The starting design was a 124-residue nanobody modelled against an archaeal ArnR1-like winged helix-turn-helix domain-containing protein, which it engaged through CDR2 and CDR3. All structures and outcomes described here came from computation, and none was measured experimentally. Residues are numbered sequentially along each chain, not by an antibody scheme.

Target sequence: MTRDRRSKLDLYADILEAIKEKSRKTHIVYKANLNFKRCEDYLQELKDNGLIKVKAHSPLQWDVTEKGKEFLEKYDQLRDLLPR

Starting nanobody sequence: QVQLQESGGGLVQAGGSLRLSCATSTHLSSGYAVAWFRQAPGKEREFVAVLYFSFDIIDYANSVKNRFTISRDNAKNTVYLQMNSLKPEDTAVYYCAAALYLEDFRDLREYGNWGQGTQVTVSS

In silico complex, binder last:
Amino acid sequence: MTRDRRSKLDLYADILEAIKEKSRKTHIVYKANLNFKRCEDYLQELKDNGLIKVKAHSPLQWDVTEKGKEFLEKYDQLRDLLPR
Amino acid sequence: QVQLQESGGGLVQAGGSLRLSCATSTHLSSGYAVAWFRQAPGKEREFVAVLYFSFDIIDYANSVKNRFTISRDNAKNTVYLQMNSLKPEDTAVYYCAAALYLEDFRDLREYGNWGQGTQVTVSS
Repeated sequence: MTRDRRSKLDLYADILEAIKEKSRKTHIVYKANLNFKRCEDYLQELKDNGLIKVKAHSPLQWDVTEKGKEFLEKYDQLRDLLPR
Repeated sequence: QVQLQESGGGLVQAGGSLRLSCATSTHLSSGYAVAWFRQAPGKEREFVAVLYFSFDIIDYANSVKNRFTISRDNAKNTVYLQMNSLKPEDTAVYYCAAALYLEDFRDLREYGNWGQGTQVTVSS
């Protein structure tokens, strides 16, 4: 079974939406259909690109930055242009 | 199974410094947290400091902030706790602990690997 055929942009959007809902890593793993290692790798990428930031350390929590919110807006706009 | 060994404890006068070491039996990859906890006689074990290998996250208990510094030497598989401006209230057995993919770094119940402890005694 091929569970993760999402583009990188789709994965980023899924993770950002999961963080907006509930910023705990366990929740992000569940909602974005990842495992812990992949989740940490993508969180590092998103942080390095300025799309998320650390909100708290104990427990570890994340916030979506203004750039991350802008990413989601543009992502949704691109999706809306595509035929269904 | 990773093994942890603390060293560097001892007797020191108030205002002095000590550096504790936590040597790990193997290299710890990203995703690990290594933390220091301490336990004074008659008290519960309490959080001191943590280094999370992912994201370069470091956190300290308020009581030791700006006096203690946690760090690591990747080549030596060792995490350090530099303790400066020591006070009699810092007297305790200090333990290092490790866990993988931890979210709540201050919760001692989430750590599955512990060292045997090293005594730190600060005289007035």

In CDR2, Tyr52 hydrogen-bonded to the target's Lys25 and Glu40, and Ser54 also bonded to Glu40. The binder's Phe55 lay against target Glu40, Leu43, Gln44, Leu60 and Trp62, and its Ile57 against target His57 and Leu60. In CDR3, Tyr101 covered the target's helical Phe36, Lys37 and Glu40. The binder's Glu103 formed a salt bridge with target Arg24 and hydrogen bonds to Lys25, Thr26 and Leu60, while its Phe105 and Arg106 rested on the target loop running from His57 to Leu60. Each candidate was made from the best design so far, the incumbent, and compared with it.

The first candidate combined G31S, Y101G, E103D and F105W, and ranked worse. It could not be placed reliably on the target, so its contacts were unknown. Glycine removed the ring that had covered target Phe36 and Lys37, and aspartate shortened the acid that had reached target Arg24. Either could have mattered, as could the other replacements.

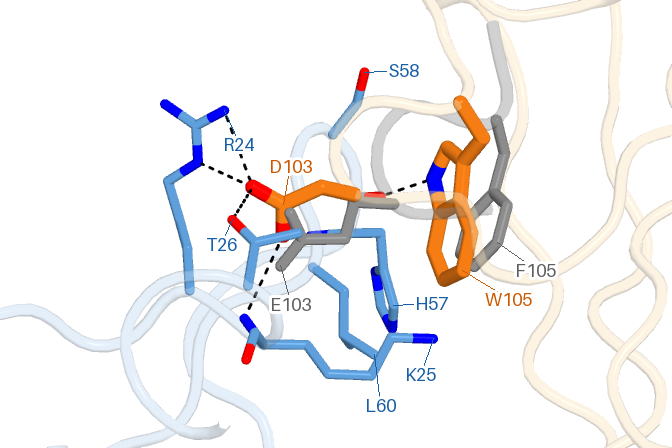
E103D and F105W beside target Arg24, Lys25, Thr26, His57, Ser58 and Leu60, with old side chains in gray, new ones in orange and target residues in blue. Only one of the repeated predictions is pictured each time, with dashes for its possible hydrogen bonds; only those that persist from model to model count as bonds in the text.

F105L with R106S ranked far better and became the incumbent. Where Phe105 had only leaned on the target loop, Leu105 made a backbone-to-backbone hydrogen bond with its His57. Ser106 hydrogen-bonded to target Ser58, which the arginine had merely rested against. CDR2 also shifted: Tyr52 reached target Leu60, Phe55 exchanged that residue for Lys47, and Ile57 met target Val54. Smaller side chains may have let CDR3 settle closer to the loop, although neither replacement was tested alone.

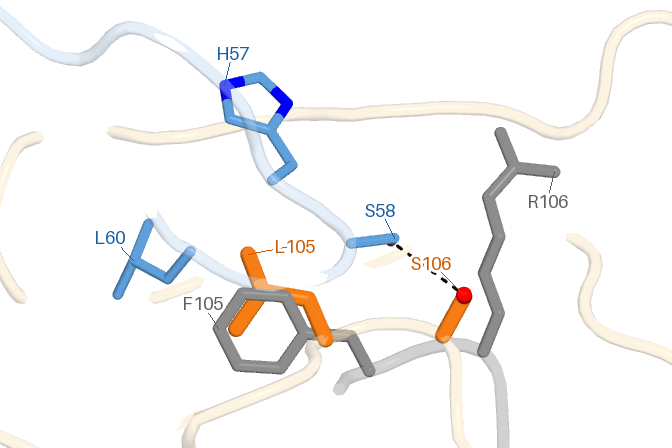
F105L and R106S with target His57, Ser58 and Leu60.

S30N, in CDR1, left the ranking essentially unchanged and was not retained. Neither serine nor asparagine made a persistent contact with the target.

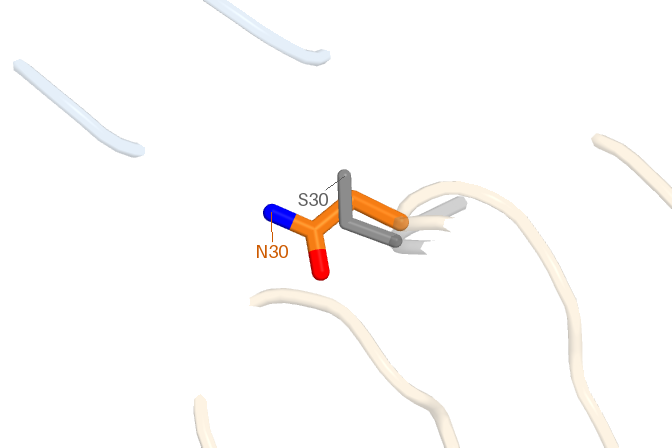
S30N, with no target residue near enough to be drawn.

A candidate carrying F55L, Y101W, D104F and S106D ranked far worse. Its position on the target was uncertain. It had altered both aromatic residues lying on the target's helix and replaced Asp104 and Ser106, each of which had hydrogen-bonded to target Ser58, so no single cause could be identified.

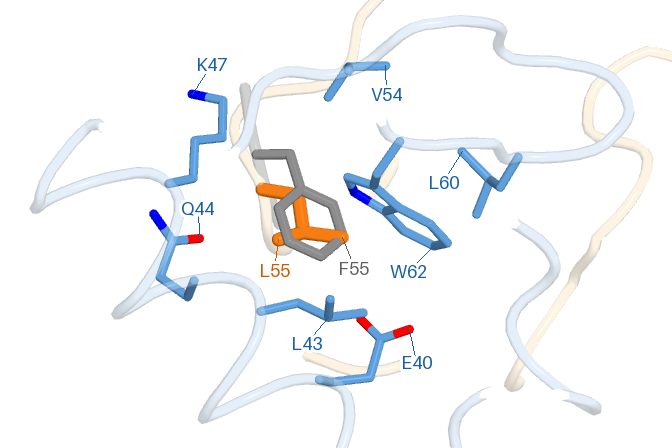
F55L among target Glu40, Leu43, Gln44, Lys47, Val54, Leu60 and Trp62.

With I58T alone, in CDR2, the design ranked far worse. The binder's Ile58 had only grazed target His57, yet the threonine variant gave no dependable model of the complex. So marginal a contact did not explain the result.

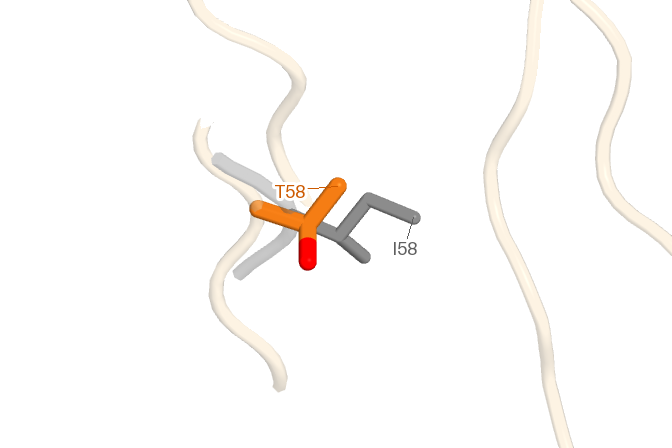
I58T, with no target residue close enough to appear.

The pairing of F55L and L105E ranked worse. Leu55 kept much of the phenylalanine's packing but lost target Lys47 and the backbone hydrogen bond to Gln44. Glu105 bonded to target His57 and the backbone of Ser58 and Leu60, but the main-chain pairing with His57 disappeared. Tyr52, although unchanged, lost its bonds to target Lys25 and Glu40. The new contacts apparently did not compensate for those surrendered.

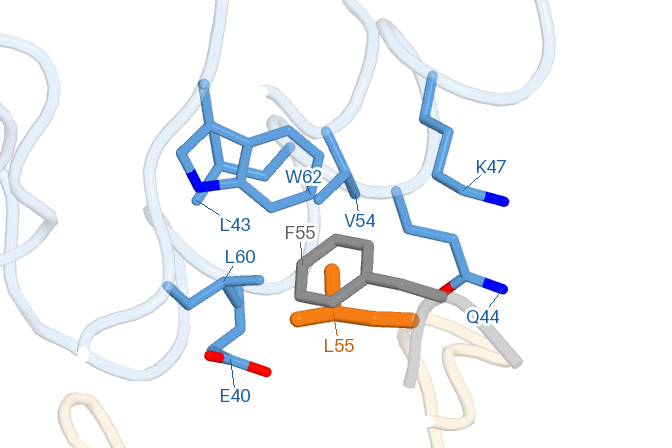
F55L shown against target Glu40, Leu43, Gln44, Lys47, Val54, Leu60 and Trp62.

Next came I57V, D59S, E103I and D104Y, which together ranked far worse. No trustworthy placement emerged. Three binder acids had been removed: Asp59 had hydrogen-bonded to target His57, Glu103 had paired with Arg24, and Asp104 had bonded to Ser58. Isoleucine cannot form a salt bridge, and dismantling this polar network was a plausible cause, though not an isolated one.

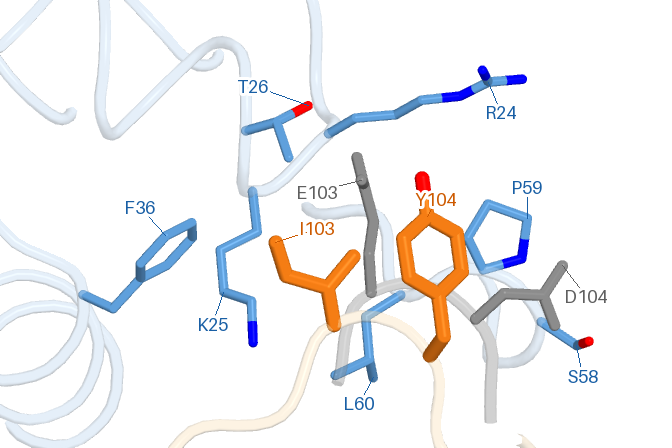
E103I and D104Y near target Arg24, Lys25, Thr26, Phe36, Ser58, Pro59 and Leu60.

The single replacement Y52L ranked far worse. Leucine still touched target Leu60, but it lost the packing on Glu40 and the hydrogen bonds to both Lys25 and Glu40. The binder's Glu103 also ceased to pack on target Thr26. A tyrosine hydroxyl can both donate and accept hydrogen bonds, which probably suited a position between a basic and an acidic residue.

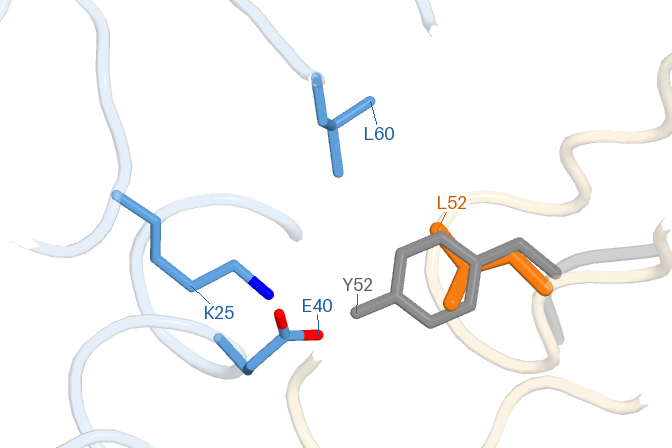
Y52L with target Lys25, Glu40 and Leu60.

F53W, I58T, L102A and S106R together ranked better, and all four were carried forward. The contacts offered little explanation. Trp53, like the phenylalanine, made no lasting target contact, Thr58 only brushed target His57, and Ala102 kept the backbone hydrogen bond to target Lys25. The restored Arg106 traded serine's hydrogen bonds for packing on target Ser58, and Phe55 gained target Val54. That I58T was accommodated here, after ranking far worse alone, suggested that its effect depended on the surrounding sequence.

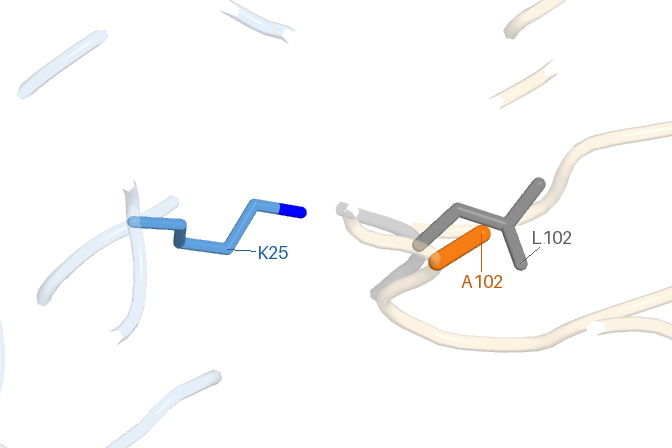
L102A beside target Lys25.

Against this new incumbent, Y52K ranked far worse. Lysine formed a salt bridge with target Glu40 and still met Leu60, but no longer bonded to Lys25, whose positive charge it shared. Neighbouring contacts also slipped, including Phe55 on target Val54 and the bond from Glu103 to the Lys25 backbone. Satisfying Glu40 alone seemed an insufficient substitute for the tyrosine's link to both charged residues.

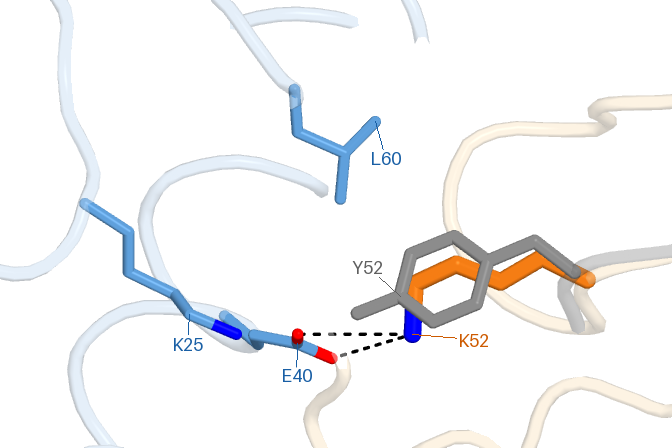
Y52K with target Lys25, Glu40 and Leu60.

A far worse ranking followed from G31T with S54V. The modelling did not settle on a convincing complex. The binder's Gly31 had lain at the fringe of target Glu40, and its Ser54 had hydrogen-bonded to that residue. Valine has no hydroxyl to offer a carboxylate, and threonine added bulk where there had been no side chain, so either might have been responsible.

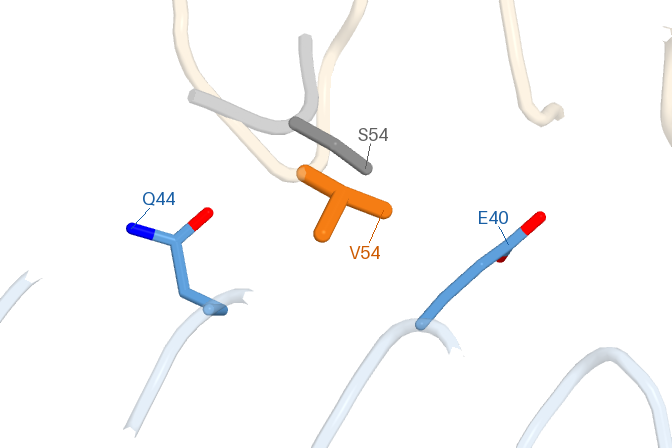
S54V near target Glu40 and Gln44.

S30Y with A102L ranked about level with the incumbent, which stayed in place. Tyr30 packed on target Gln44, whereas serine had only skimmed Glu40 and Asp41, and Leu102 preserved the backbone bond to target Lys25. Meanwhile Tyr52 lost its packing on Glu40, and Glu103 its bond to the Lys25 backbone. Gains and losses may have cancelled.

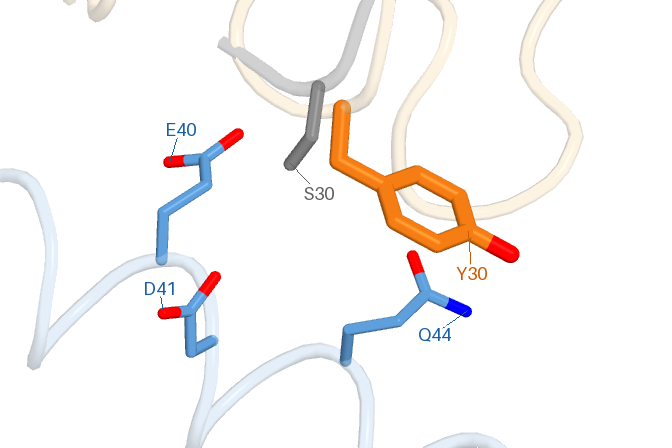
S30Y beside target Glu40, Asp41 and Gln44.

The candidate bearing G31S, Y52F, S54I and F55Y ranked far worse. Ser31 remained peripheral. Phe52 retained only target Leu60, and Ile54 exchanged serine's hydrogen bond to Glu40 for contacts with Gln44. Tyr55 did bond to target Glu40, but left Gln44 and Val54, and the binder's Glu103 lost its side-chain contacts with target Thr26. Although the replacements were confounded, the result agreed with the inference that position 52 needed the tyrosine hydroxyl as well as its ring.

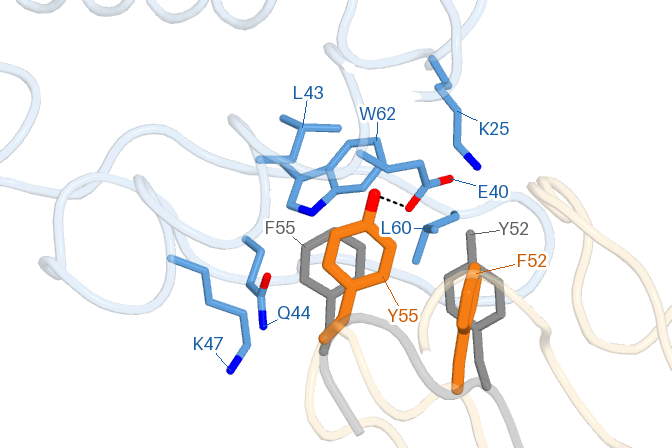
F55Y and Y52F among target Lys25, Glu40, Leu43, Gln44, Lys47, Leu60 and Trp62.

Combining Y52K, Y101L, E103F and L105A gave a candidate that ranked far worse. Its binding mode was unresolved. Besides repeating a replacement that had been costly alone, it removed the ring lying on target Phe36, the charge facing Arg24 and most of the side chain resting on Leu60.

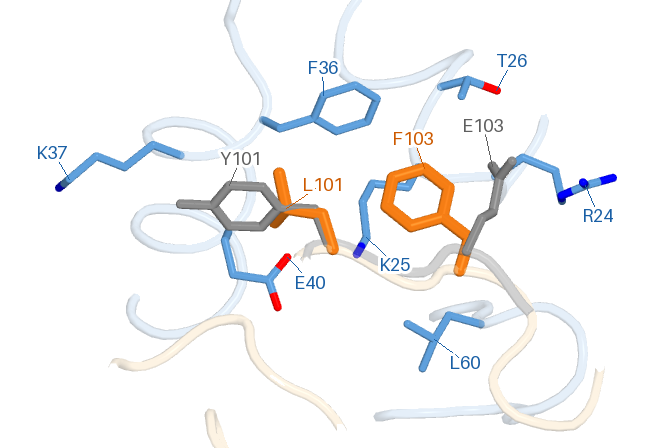
E103F and Y101L, with the variant laid onto the earlier design's pose, near target Arg24, Lys25, Thr26, Phe36, Lys37, Glu40 and Leu60.

A102M with L105Y ranked far worse. Again the model could not position the binder with any assurance. Both original residues had bonded through their backbones, Ala102 to target Lys25 and Leu105 to target His57. A ring at 105 might have hindered that close approach, since the starting phenylalanine had also lacked the bond, but a contribution from methionine could not be excluded.

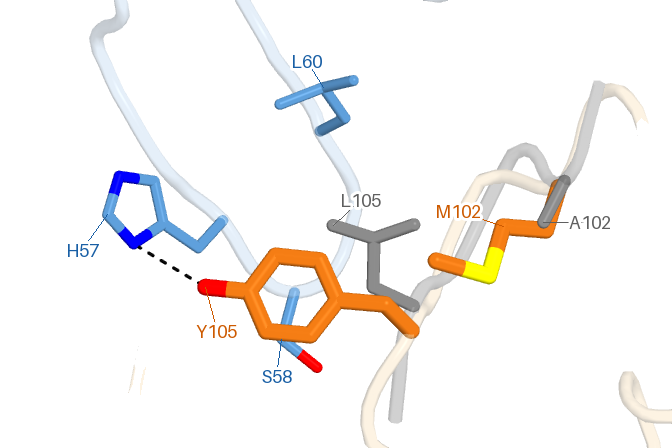
L105Y and A102M with target His57, Ser58 and Leu60.

When T58S and D59Y were introduced in CDR2, the design ranked far worse. The binder's Ser58 gave up threonine's faint contact with target His57, and Tyr59 packed on that histidine without the hydrogen bond that aspartate had made. The imidazole may have been better served by a carboxylate, although the two replacements were not separated.

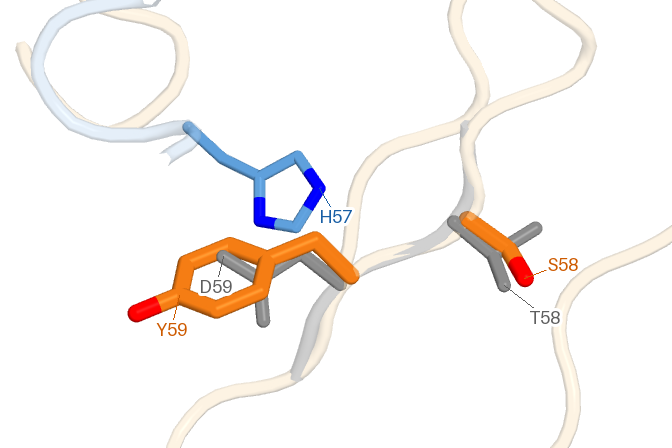
D59Y and T58S beside target His57.

S30N, tried on the current incumbent, ranked better and was adopted. Serine had lightly touched target Glu40 and Asp41, and asparagine just as lightly touched Gln44. This shift scarcely explained the gain, and the same replacement had made no appreciable difference in an earlier background.

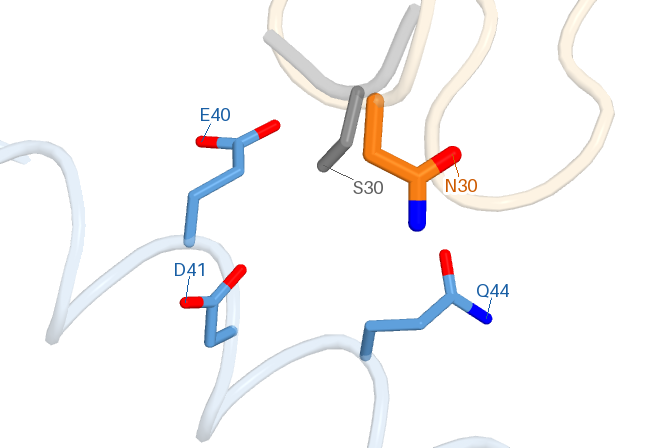
S30N near target Glu40, Asp41 and Gln44.

That candidate was the best overall and ranked far better than the starting design, with a confidently predicted interface. It carried S30N, F53W, I58T, L102A and F105L, position 106 having returned to arginine.

Final nanobody sequence: QVQLQESGGGLVQAGGSLRLSCATSTHLSNGYAVAWFRQAPGKEREFVAVLYWSFDITDYANSVKNRFTISRDNAKNTVYLQMNSLKPEDTAVYYCAAALYAEDLRDLREYGNWGQGTQVTVSS

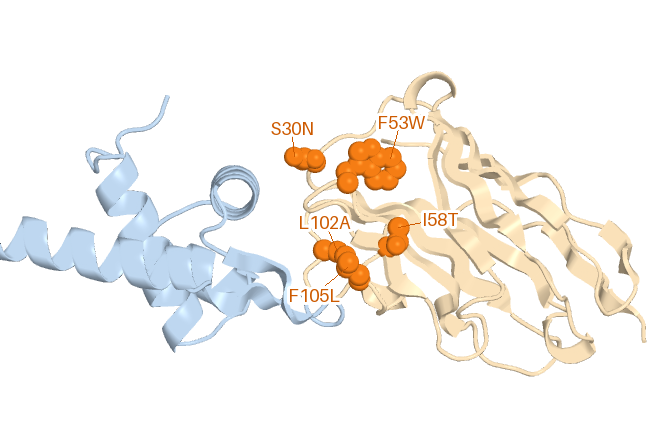
The final complex, with the target in pale blue, the binder in pale orange and side chains differing from the start as orange spheres.

Taken together, the predictions favored a binder that met the target's charged residues with specific polar partners and covered the adjacent surface with rings. The clearest preference was for tyrosine at binder position 52, linking target Lys25 and Glu40. With less direct support, they favored a small hydroxyl-bearing residue at 54 for Glu40, phenylalanine at 55 across Leu43, Gln44, Lys47 and Trp62, tyrosine at 101 over Phe36 and Lys37, and glutamate at 103 for Arg24 and Thr26. Along the target's His57 to Leu60 loop, the preferred binder residues were Ile57, Asp59 and Asp104, with leucine at 105 pairing its backbone with His57.

Binder position 102 accommodated alanine or leucine, and 106 serine or arginine, while the effects at 30 and 58 depended on context. The predictions argued against replacing Tyr52, even with a residue offering a salt bridge, and against combinations that removed the binder's interface acids, put a hydrophobic residue at 54 or placed a bulky ring at 105.